Q: The target is the RNA polymerase sigma factor SigM from Pseudonocardia: MTTVDRPPRPAAPDLDEVFRRYADRLWSVALRMLGDPGEAEDAVQEAFLAALRSPGFRGDAAAGTWLHRILVNGCVDRIRAAGRRRGHTRSTTPAVASDPAGRLVTRLAVDEALARLPADQRAAVVLVDGLGYSVAETAAIVGVPPGTIKSRCARGRRRLAGFLGHLREDDR

The starting antibody Fv, numbered sequentially along each chain, is: VH: QVQLVQSGAEVKKPGASVKVSCKASGYTFTDYNLHWVRQAPGQGLEWMGRINPNSDSTKYAPRLQDRVTMTRDTSTSTVYMELSSLRSEDTAVYYCAREYFFSFDYWGQGTTVTVSS VL: DVVMTQSPLSLPVTLGQPASISCKSSQSSDIYGRNNQVNWFQQRPGQSPRRLIYEVSKRASGVPDRFSGSGSGTDFTLKISRVEAEDVGVYYCMQMSFYQATFGQGTRLEIK

Predicted starting complex, target first:
């Protein structure tokens, strides 16, 4: 009556724990890069799936590094794919239910302003200003010359300053 | 060739401030982040903070955050680190270093700052 | 917060013999999980640090092939296959997270 235990396997990562630890932060990065809640949710899910399929995935402190790299690359790939389709879609989708009169309620002024940027400017600003990558690093990640990153950041920052400055004036 | 050339040695009294410069050459200054690292006599390396010269964005070590300021001048390709309210424990060699993908590929020659009463 | 722990802190070696330095990374949260590239720097007496190894095992330009890096997870090693007189100095491992760099305490290599 002896049960035969299978050989011990390396401890499998606690998938629920890994997801809880990183999902909100990865979501915030993806939303800022892609400007669309649905795209962001898909990108985060794909990053988790890709990480879990990686031969070296362990679910420890290094898991965050793997997830971040996979997510950032996935977001860049999505932006490139949209650009090849000549998608010029600027989408600002409110995520908050309005009062019974149907009025829109914005969530976060910064996130809304980012979503209104053209996708290439948004990616550059998020990578450089939000995540702290250098111009040279962002150029390597995105696959464009450093001068292109600089011009995208400059234009993106000017648009953000305009949007956020306008919002402050409206609140007076 | 990439070079990071720092300003000369400084001697300061406790309570004073010091401003160390790091002039970059041989690459596009605004394309790379620069960090400051210090080393007290006989001690190891301590990270102080970094600056993105393109955006002027900074991040500082929490232990120094209230006393350190990093700035840059793009017209001279120079980064500055200022440390205020100096103490004898701030006696160290101060290095600037260039970052590329989580590594320091070039270092300045170091600037000795001595804080003595 | 990441802590990098080196051992030994003092390493006397006979010329021509191998040397090995260990570096262990603690586990700590990183907001974006951008770190875990381990670097090794050499600081000769009176000089600035110089990069030897990046990305765990890649030799920087101009570094002799007697230097090698290895490791994974939290355990990393720098090896010198045959120590030469010019190798005297202090060796540091370093790991950079998104917002900060963390150095080991240093290993002082001496010729005995």
């Amino acid at each position: 009556m002896t049960t035969v235990d299978r050989p011990p396997r390396p401890a499998a990562p606690d998938l629920d724990e890994v997801f809880r630890r990183y999902a909100d932060r990865l979501w915030s990065v993806a939303l800022r890069m892609l400007g669309d809640p649905g795209e962001a949710e898909d990108a985060v899910q794909e990053a988790f799936l890709a990480a879990l399929r990686s031969p070296g995935f362990r679910g420890d402190a290094a898991a965050g590094t793997w997830l971040h790299r996979i997510l950032v690359n996935g977001c860049v790939d999505r932006i490139r794919a949209a650009g090849r389709r000549r998608g010029h879609t600027r989408s600002t989708t409110p995520a908050v239910a309005s009062d019974p009169a149907g009025r829109l309620v914005t969530r976060l002024a910064v996130d809304e302003a980012l979503a209104r940027l053209p996708a290439d400017q948004r990616a550059a600003v998020v990578l450089v200003d939000g995540l702290g990558y250098s111009v040279a690093e962002t150029a390597a990640i995105v696959g464009v010359p450093p001068g292109t990153i600089k011009s995208r950041c400059a234009r993106g920052r000017r648009r953000l300053a305009g949007f956020l400055g306008h919002l402050r004036e409206d609140d007076r | 060739q990439v070079q990071l050339v720092q300003s000369g040695a400084e001697v300061k009294k406790p309570g004073a401030s010091v401003k160390v410069s790091c002039k970059a050459s041989g690459y596009t200054f605004t394309d790379y982040n620069l960090h400051w690292v210090r080393q007290a006599p006989g001690q190891g390396l301590e990270w102080m903070g970094r600056i993105n010269p393109n955006s002027d964005s900074t991040k500082y070590a929490p232990r120094l955050q209230d006393r350190v300021t990093m700035t840059r001048d793009t017209s001279t390709s120079t980064v500055y680190m200022e440390l205020s309210s100096l103490r004898s424990e701030d006696t160290a060699v101060y290095y600037c270093a260039r970052e590329y993908f989580f590594s320091f590929d070039y270092w300045g020659q170091g600037t000795t700052v001595t804080v003595s009463s | 917060d990441v802590v990098m722990t080196q051992s030994p802190l003092s390493l006397p070696v006979t010329l021509g013999q191998p040397a090995s330095i260990s570096c262990k990374s603690s586990q700590s949260s990183d907001i974006y999980g951008r770190n875990n590239q381990v670097n090794w720097f050499q600081q000769r007496p009176g000089q600035s640090p110089r990069r030897l190894i990046y990305e765990v095992s890649k030799r920087a330009s101009g570094v002799p092939d007697r230097f090698s890096g290895s490791g994974s997870g939290t355990d990393f090693t720098l090896k010198i296959s045959r120590v030469e007189a010019e190798d005297v100095g202090v060796y540091y491992c370093m790991q950079m997270s998104f917002y900060q760099a963390t150095f080991g305490q240093g290993t002082r290599l001496e010729i005995k």

Where do they meet?

A: VH covers SigM's G132–S134 loop and helical residues including V135, A136, E137 and K150. VH D31 hydrogen-bonds through its backbone to target S134, V135 and A136, and forms a salt bridge with K150. VL lies against target residues including R25, H68 and L131. Every structure and change in binding described here is predicted rather than measured.

Q: What does VH F101Y do in CDR-H3?

A: Predicted binding is much weaker. The phenylalanine rests on target E137, A140 and I141, with a backbone hydrogen bond to E137. The variant cannot be placed reliably, but an added hydroxyl may be costly to bury against this largely nonpolar patch.

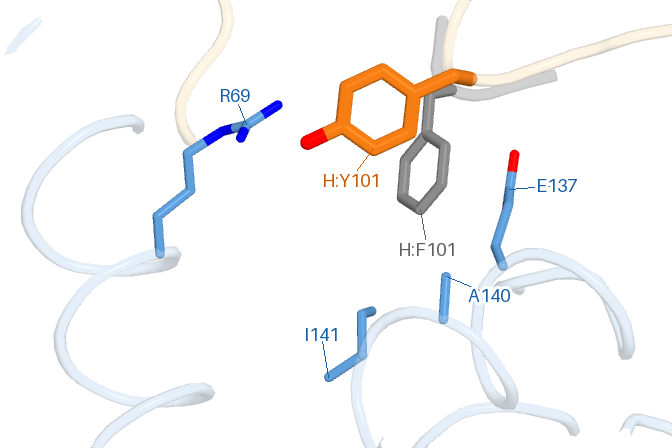
VH F101Y is overlaid on the earlier pose near target R69, E137, A140 and I141, with the old side chain gray, the new one orange and target residues blue. Only one of the repeated predictions is pictured each time, with dashes for its possible hydrogen bonds; the discussion ignores those that don't recur across predictions.

Q: And VH F101N?

A: It is predicted to be severely damaging, again with an uncertain pose. A small polar amide probably cannot replace the ring's packing against target A140 and I141.

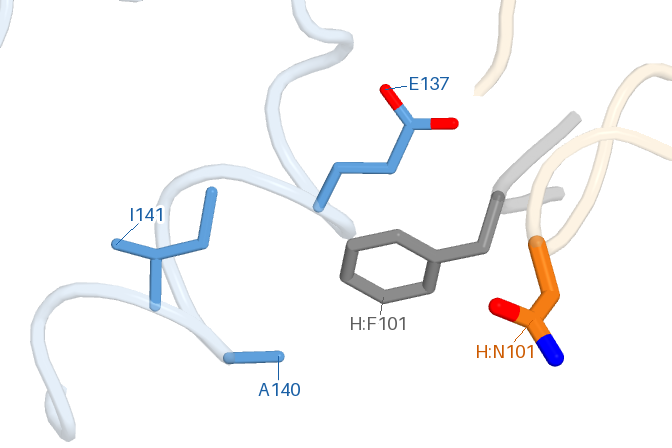
VH F101N is overlaid on the earlier pose beside target E137, A140 and I141.

Q: What about VL Y32F in CDR-L1?

A: This is predicted to impair binding. The tyrosine lies against target V29, H68 and L131, with a backbone hydrogen bond to H68. In a shifted pose, phenylalanine only grazes target D24 and L67, so the hydroxyl may help seat the loop.

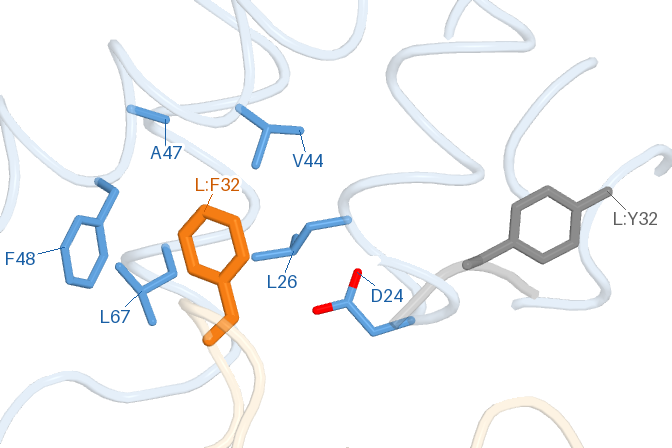
VL Y32F appears in the new pose near target residues including D24 and L67.

Q: How does VL F98W with Y99F fare in CDR-L3?

A: The pair is predicted to be tolerated, without gain, so the start remains the current lead. As the pose shifts, tryptophan keeps the contact with target L131 and adds H68, while VL position 99 loses a faint touch on target G130. The effects could be small or could cancel.

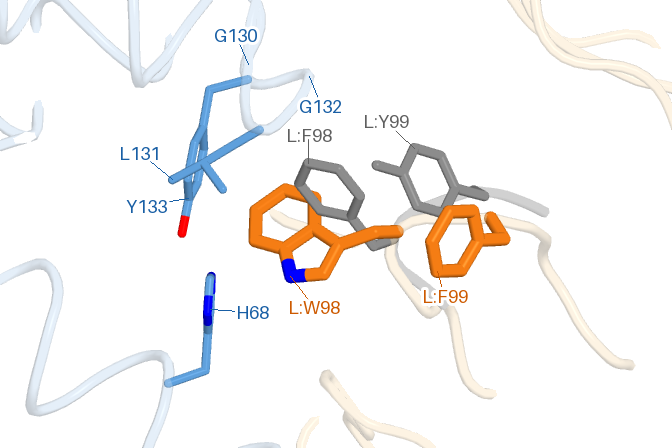
VL F98W and Y99F are shown with target H68 and G130–Y133.

Q: What happens with VH Y32F in CDR-H1?

A: Predicted binding is weaker. The tyrosine sits on target A136, and the variant has no dependable pose. That packing alone does not explain why the hydroxyl matters.

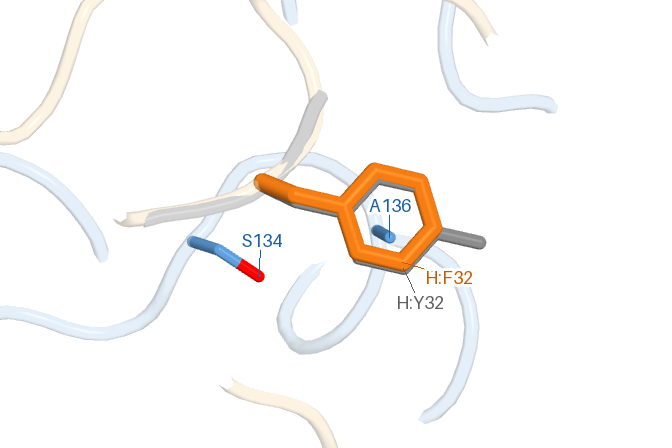
VH Y32F is overlaid on the earlier pose beside target S134 and A136.

Q: And VH S55Y in CDR-H2?

A: It is predicted to impair binding greatly. The serine just brushes target D129 and R157. The variant's placement is uncertain, but a bulky ring may not fit there.

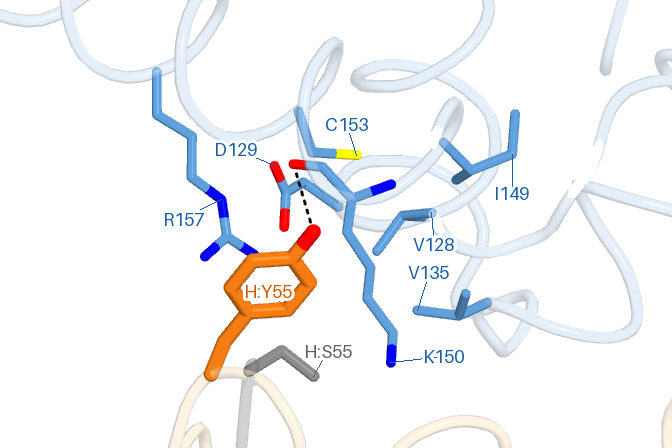
VH S55Y is shown with target residues including V128, D129 and R157.

Q: What does VH Y32T do?

A: Predicted binding is much weaker, and no reliable pose emerges. Threonine fares worse than phenylalanine, suggesting that the ring against target A136 matters and that a hydroxyl on a short side chain cannot stand in for it.

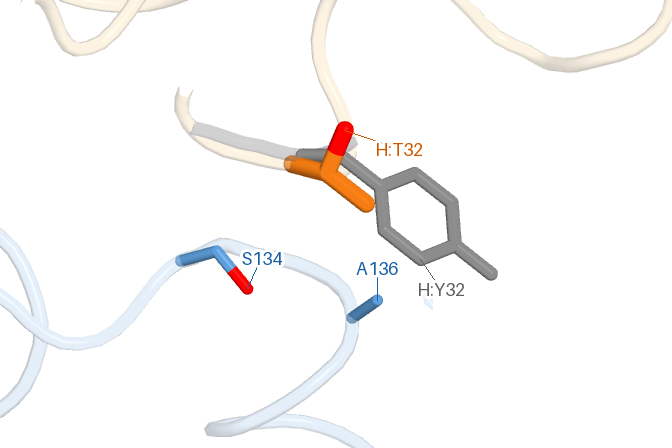
VH Y32T is overlaid on the earlier pose near target S134 and A136.

Q: How about VH F101I?

A: This is predicted to be very damaging, with no trustworthy pose. Isoleucine is nonpolar but branched, so the three substitutions here suggest that target A140 and I141 suit a flat ring without a polar tip.

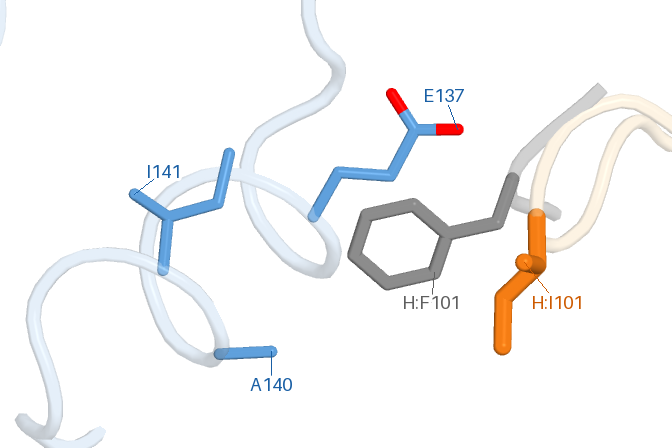
VH F101I is overlaid on the earlier pose near target E137, A140 and I141.

Q: And VL N36Y in CDR-L1?

A: Predicted binding is about the same, and the current lead stays. A glancing contact with target A62 becomes one with R69. The shifted pose also brings VL F98 against target Y133, with no evident net benefit.

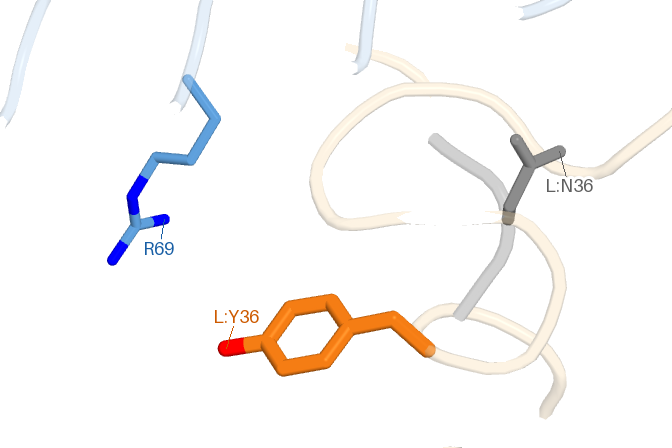
VL N36Y appears in the new pose beside target R69.

Q: What about VH N54Y in CDR-H2?

A: Predicted binding is stronger, and this variant becomes the current lead. Asparagine rests only on target V135. With a shift in pose, tyrosine also reaches target K150 and C153 and hydrogen-bonds to the K150 backbone. Its ring probably covers helical surface that the shorter amide leaves open.

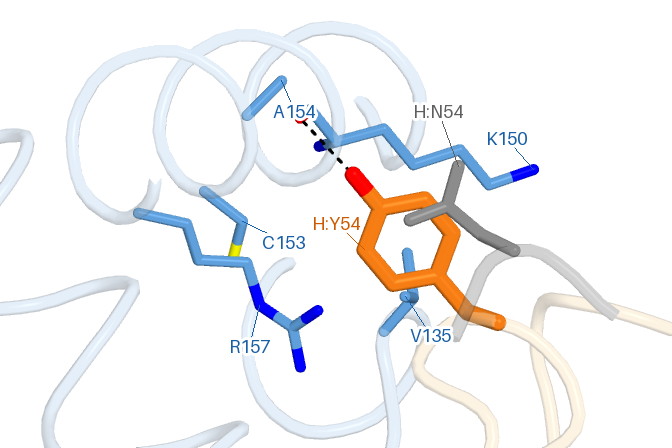
VH N54Y is shown with target V135, K150, C153, A154 and R157.

Q: How does VH S55N fare together with VL Q37D in CDR-L1?

A: The pair is predicted to be advantageous, and both join the current lead. VH N55 turns serine's faint contact with target D129 into a hydrogen bond, apparently fitting where tyrosine does not. VL D37 forms a salt bridge with target R25, which neutral glutamine merely leans on. The pose shifts, and VH Y54 gains packing on target V128 and a hydrogen bond to R157. Neither substitution can be credited alone.

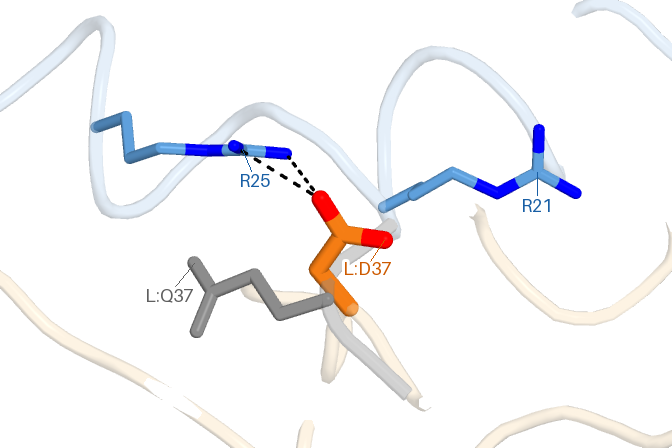
VL Q37D appears in the new pose with target R21 and R25.

Q: What does VH N33P do in CDR-H1?

A: It is predicted to impair binding. Proline still meets target S134 but cannot donate asparagine's hydrogen bond to the G132 backbone. The pose shifts, and VH D31 loses its backbone bonds to target S134 and V135, perhaps because proline constrains the loop. New contacts from VH R50 and VL Y99 to target G132 apparently do not compensate.

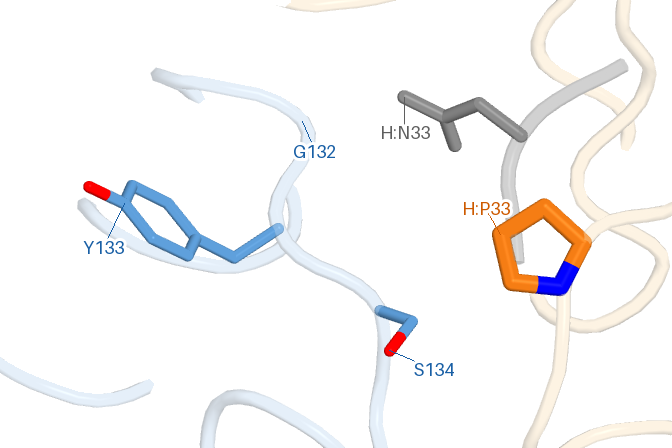
VH N33P is shown with target G132, Y133 and S134.

Q: And VL V56D in CDR-L2?

A: It is predicted to be tolerated, with no advantage, and is not kept. Valine lies against target R21, whereas aspartate finds no lasting partner despite its complementary charge. In the shifted pose VL F98 gains contact with target G132, which may offset the loss.

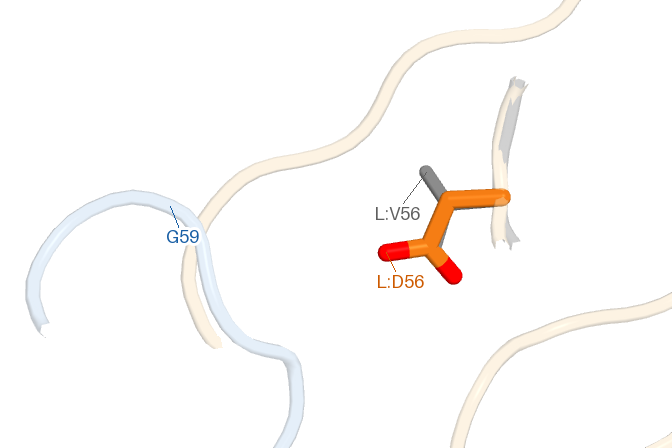
VL V56D appears in the new pose near target G59.

Q: What about VL E55P with V56A?

A: Predicted binding is much weaker. The pose moves, and both VL E55's hydrogen bond to target Y22 and VL V56's packing on target R21 disappear. The tolerance of VL V56D points toward the proline, but neither substitution appears alone.

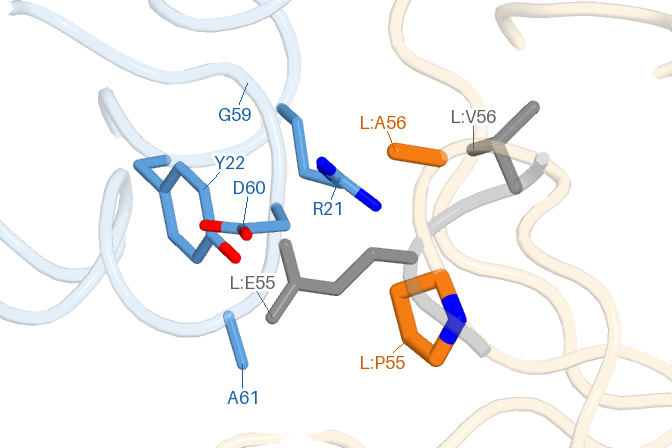
VL E55P and V56A are shown with target R21, Y22 and G59–A61.

Q: How does VL S29D fare in CDR-L1?

A: It is predicted to improve binding and enters the current lead. Neither serine nor aspartate touches SigM consistently, so contacts do not explain the gain. Longer-range attraction to the site's arginines is one possibility.

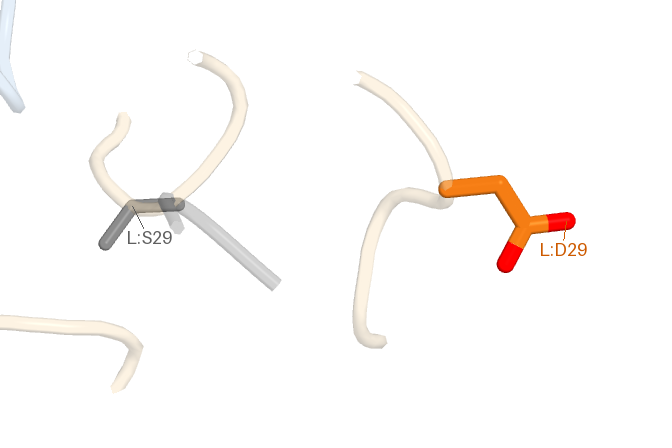
VL S29D appears in the new pose, with no target residue close enough to draw.

Q: And VL N35F with D37Q, in the same loop?

A: Together they are predicted to be damaging. VL N35's packing on target R20 and R21 and VL D37's salt bridge to target R25 give way to light contacts around T65. The shifted pose also separates VH F102 from target R25, VL V56 from target R21 and VL K58 from target D60. Losing the charge pair is a plausible cause, though the phenylalanine may contribute.

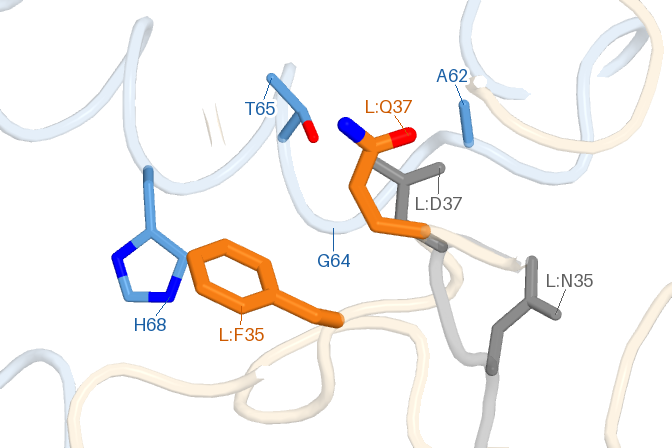
VL N35F and D37Q appear in the new pose with target A62, G64, T65 and H68.

Q: What does VH S57I do in CDR-H2?

A: Predicted binding is essentially unchanged, and the current lead stands. Isoleucine reaches target D129, where serine has no stable contact. VL D30 also gains packing on target D24, and VL E55 a backbone hydrogen bond to target R21, so extra contacts need not mean stronger predicted binding.

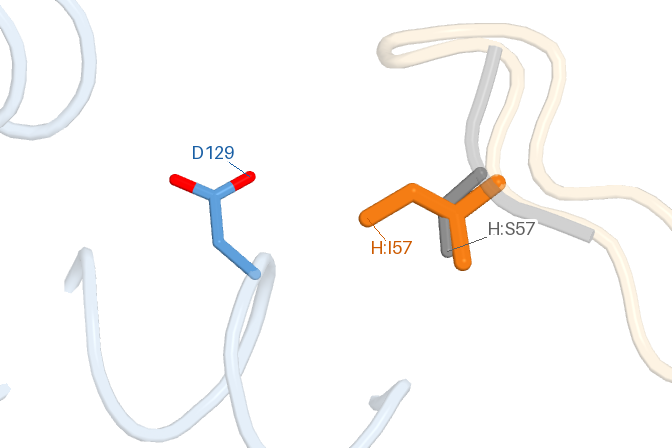
VH S57I is shown beside target D129.

Q: Which variant ranks highest overall?

A: The one carrying VH N54Y and S55N with VL S29D and Q37D. Its predicted binding is much stronger than the start's, and its interface is modelled with confidence. Its sequence is: VH: QVQLVQSGAEVKKPGASVKVSCKASGYTFTDYNLHWVRQAPGQGLEWMGRINPYNDSTKYAPRLQDRVTMTRDTSTSTVYMELSSLRSEDTAVYYCAREYFFSFDYWGQGTTVTVSS VL: DVVMTQSPLSLPVTLGQPASISCKSSQSDDIYGRNNDVNWFQQRPGQSPRRLIYEVSKRASGVPDRFSGSGSGTDFTLKISRVEAEDVGVYYCMQMSFYQATFGQGTRLEIK

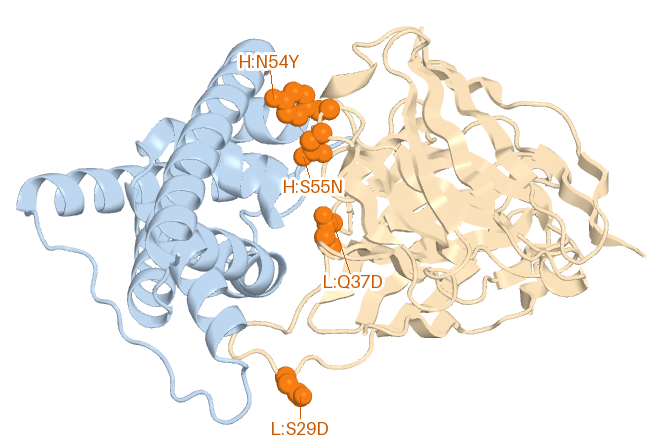
The whole complex shows SigM in pale blue and the Fv in pale orange, with side chains that differ from the start as orange spheres.

Q: What does this target want from a binder?

A: The predictions favor specific aromatics on SigM's helices: phenylalanine at VH 101 against target A140 and I141, tyrosine at VH 32 on target A136, and tyrosine at VH 54 beside target K150 and C153. They also prefer tyrosine to phenylalanine at VL 32.

Around these, they favor compact hydrogen-bonding residues, with VH D31 and N33 along target G132–A136, and VH N55 facing target D129 in combination with VL D37 opposite target R25. Aspartate is also favored at VL 29, without direct contact.

They argue against replacing VH F101 or Y32, putting a bulky ring at VH 55 or proline at VH 33, and making paired changes that strip VL's contacts with target R20, R21, Y22 and R25.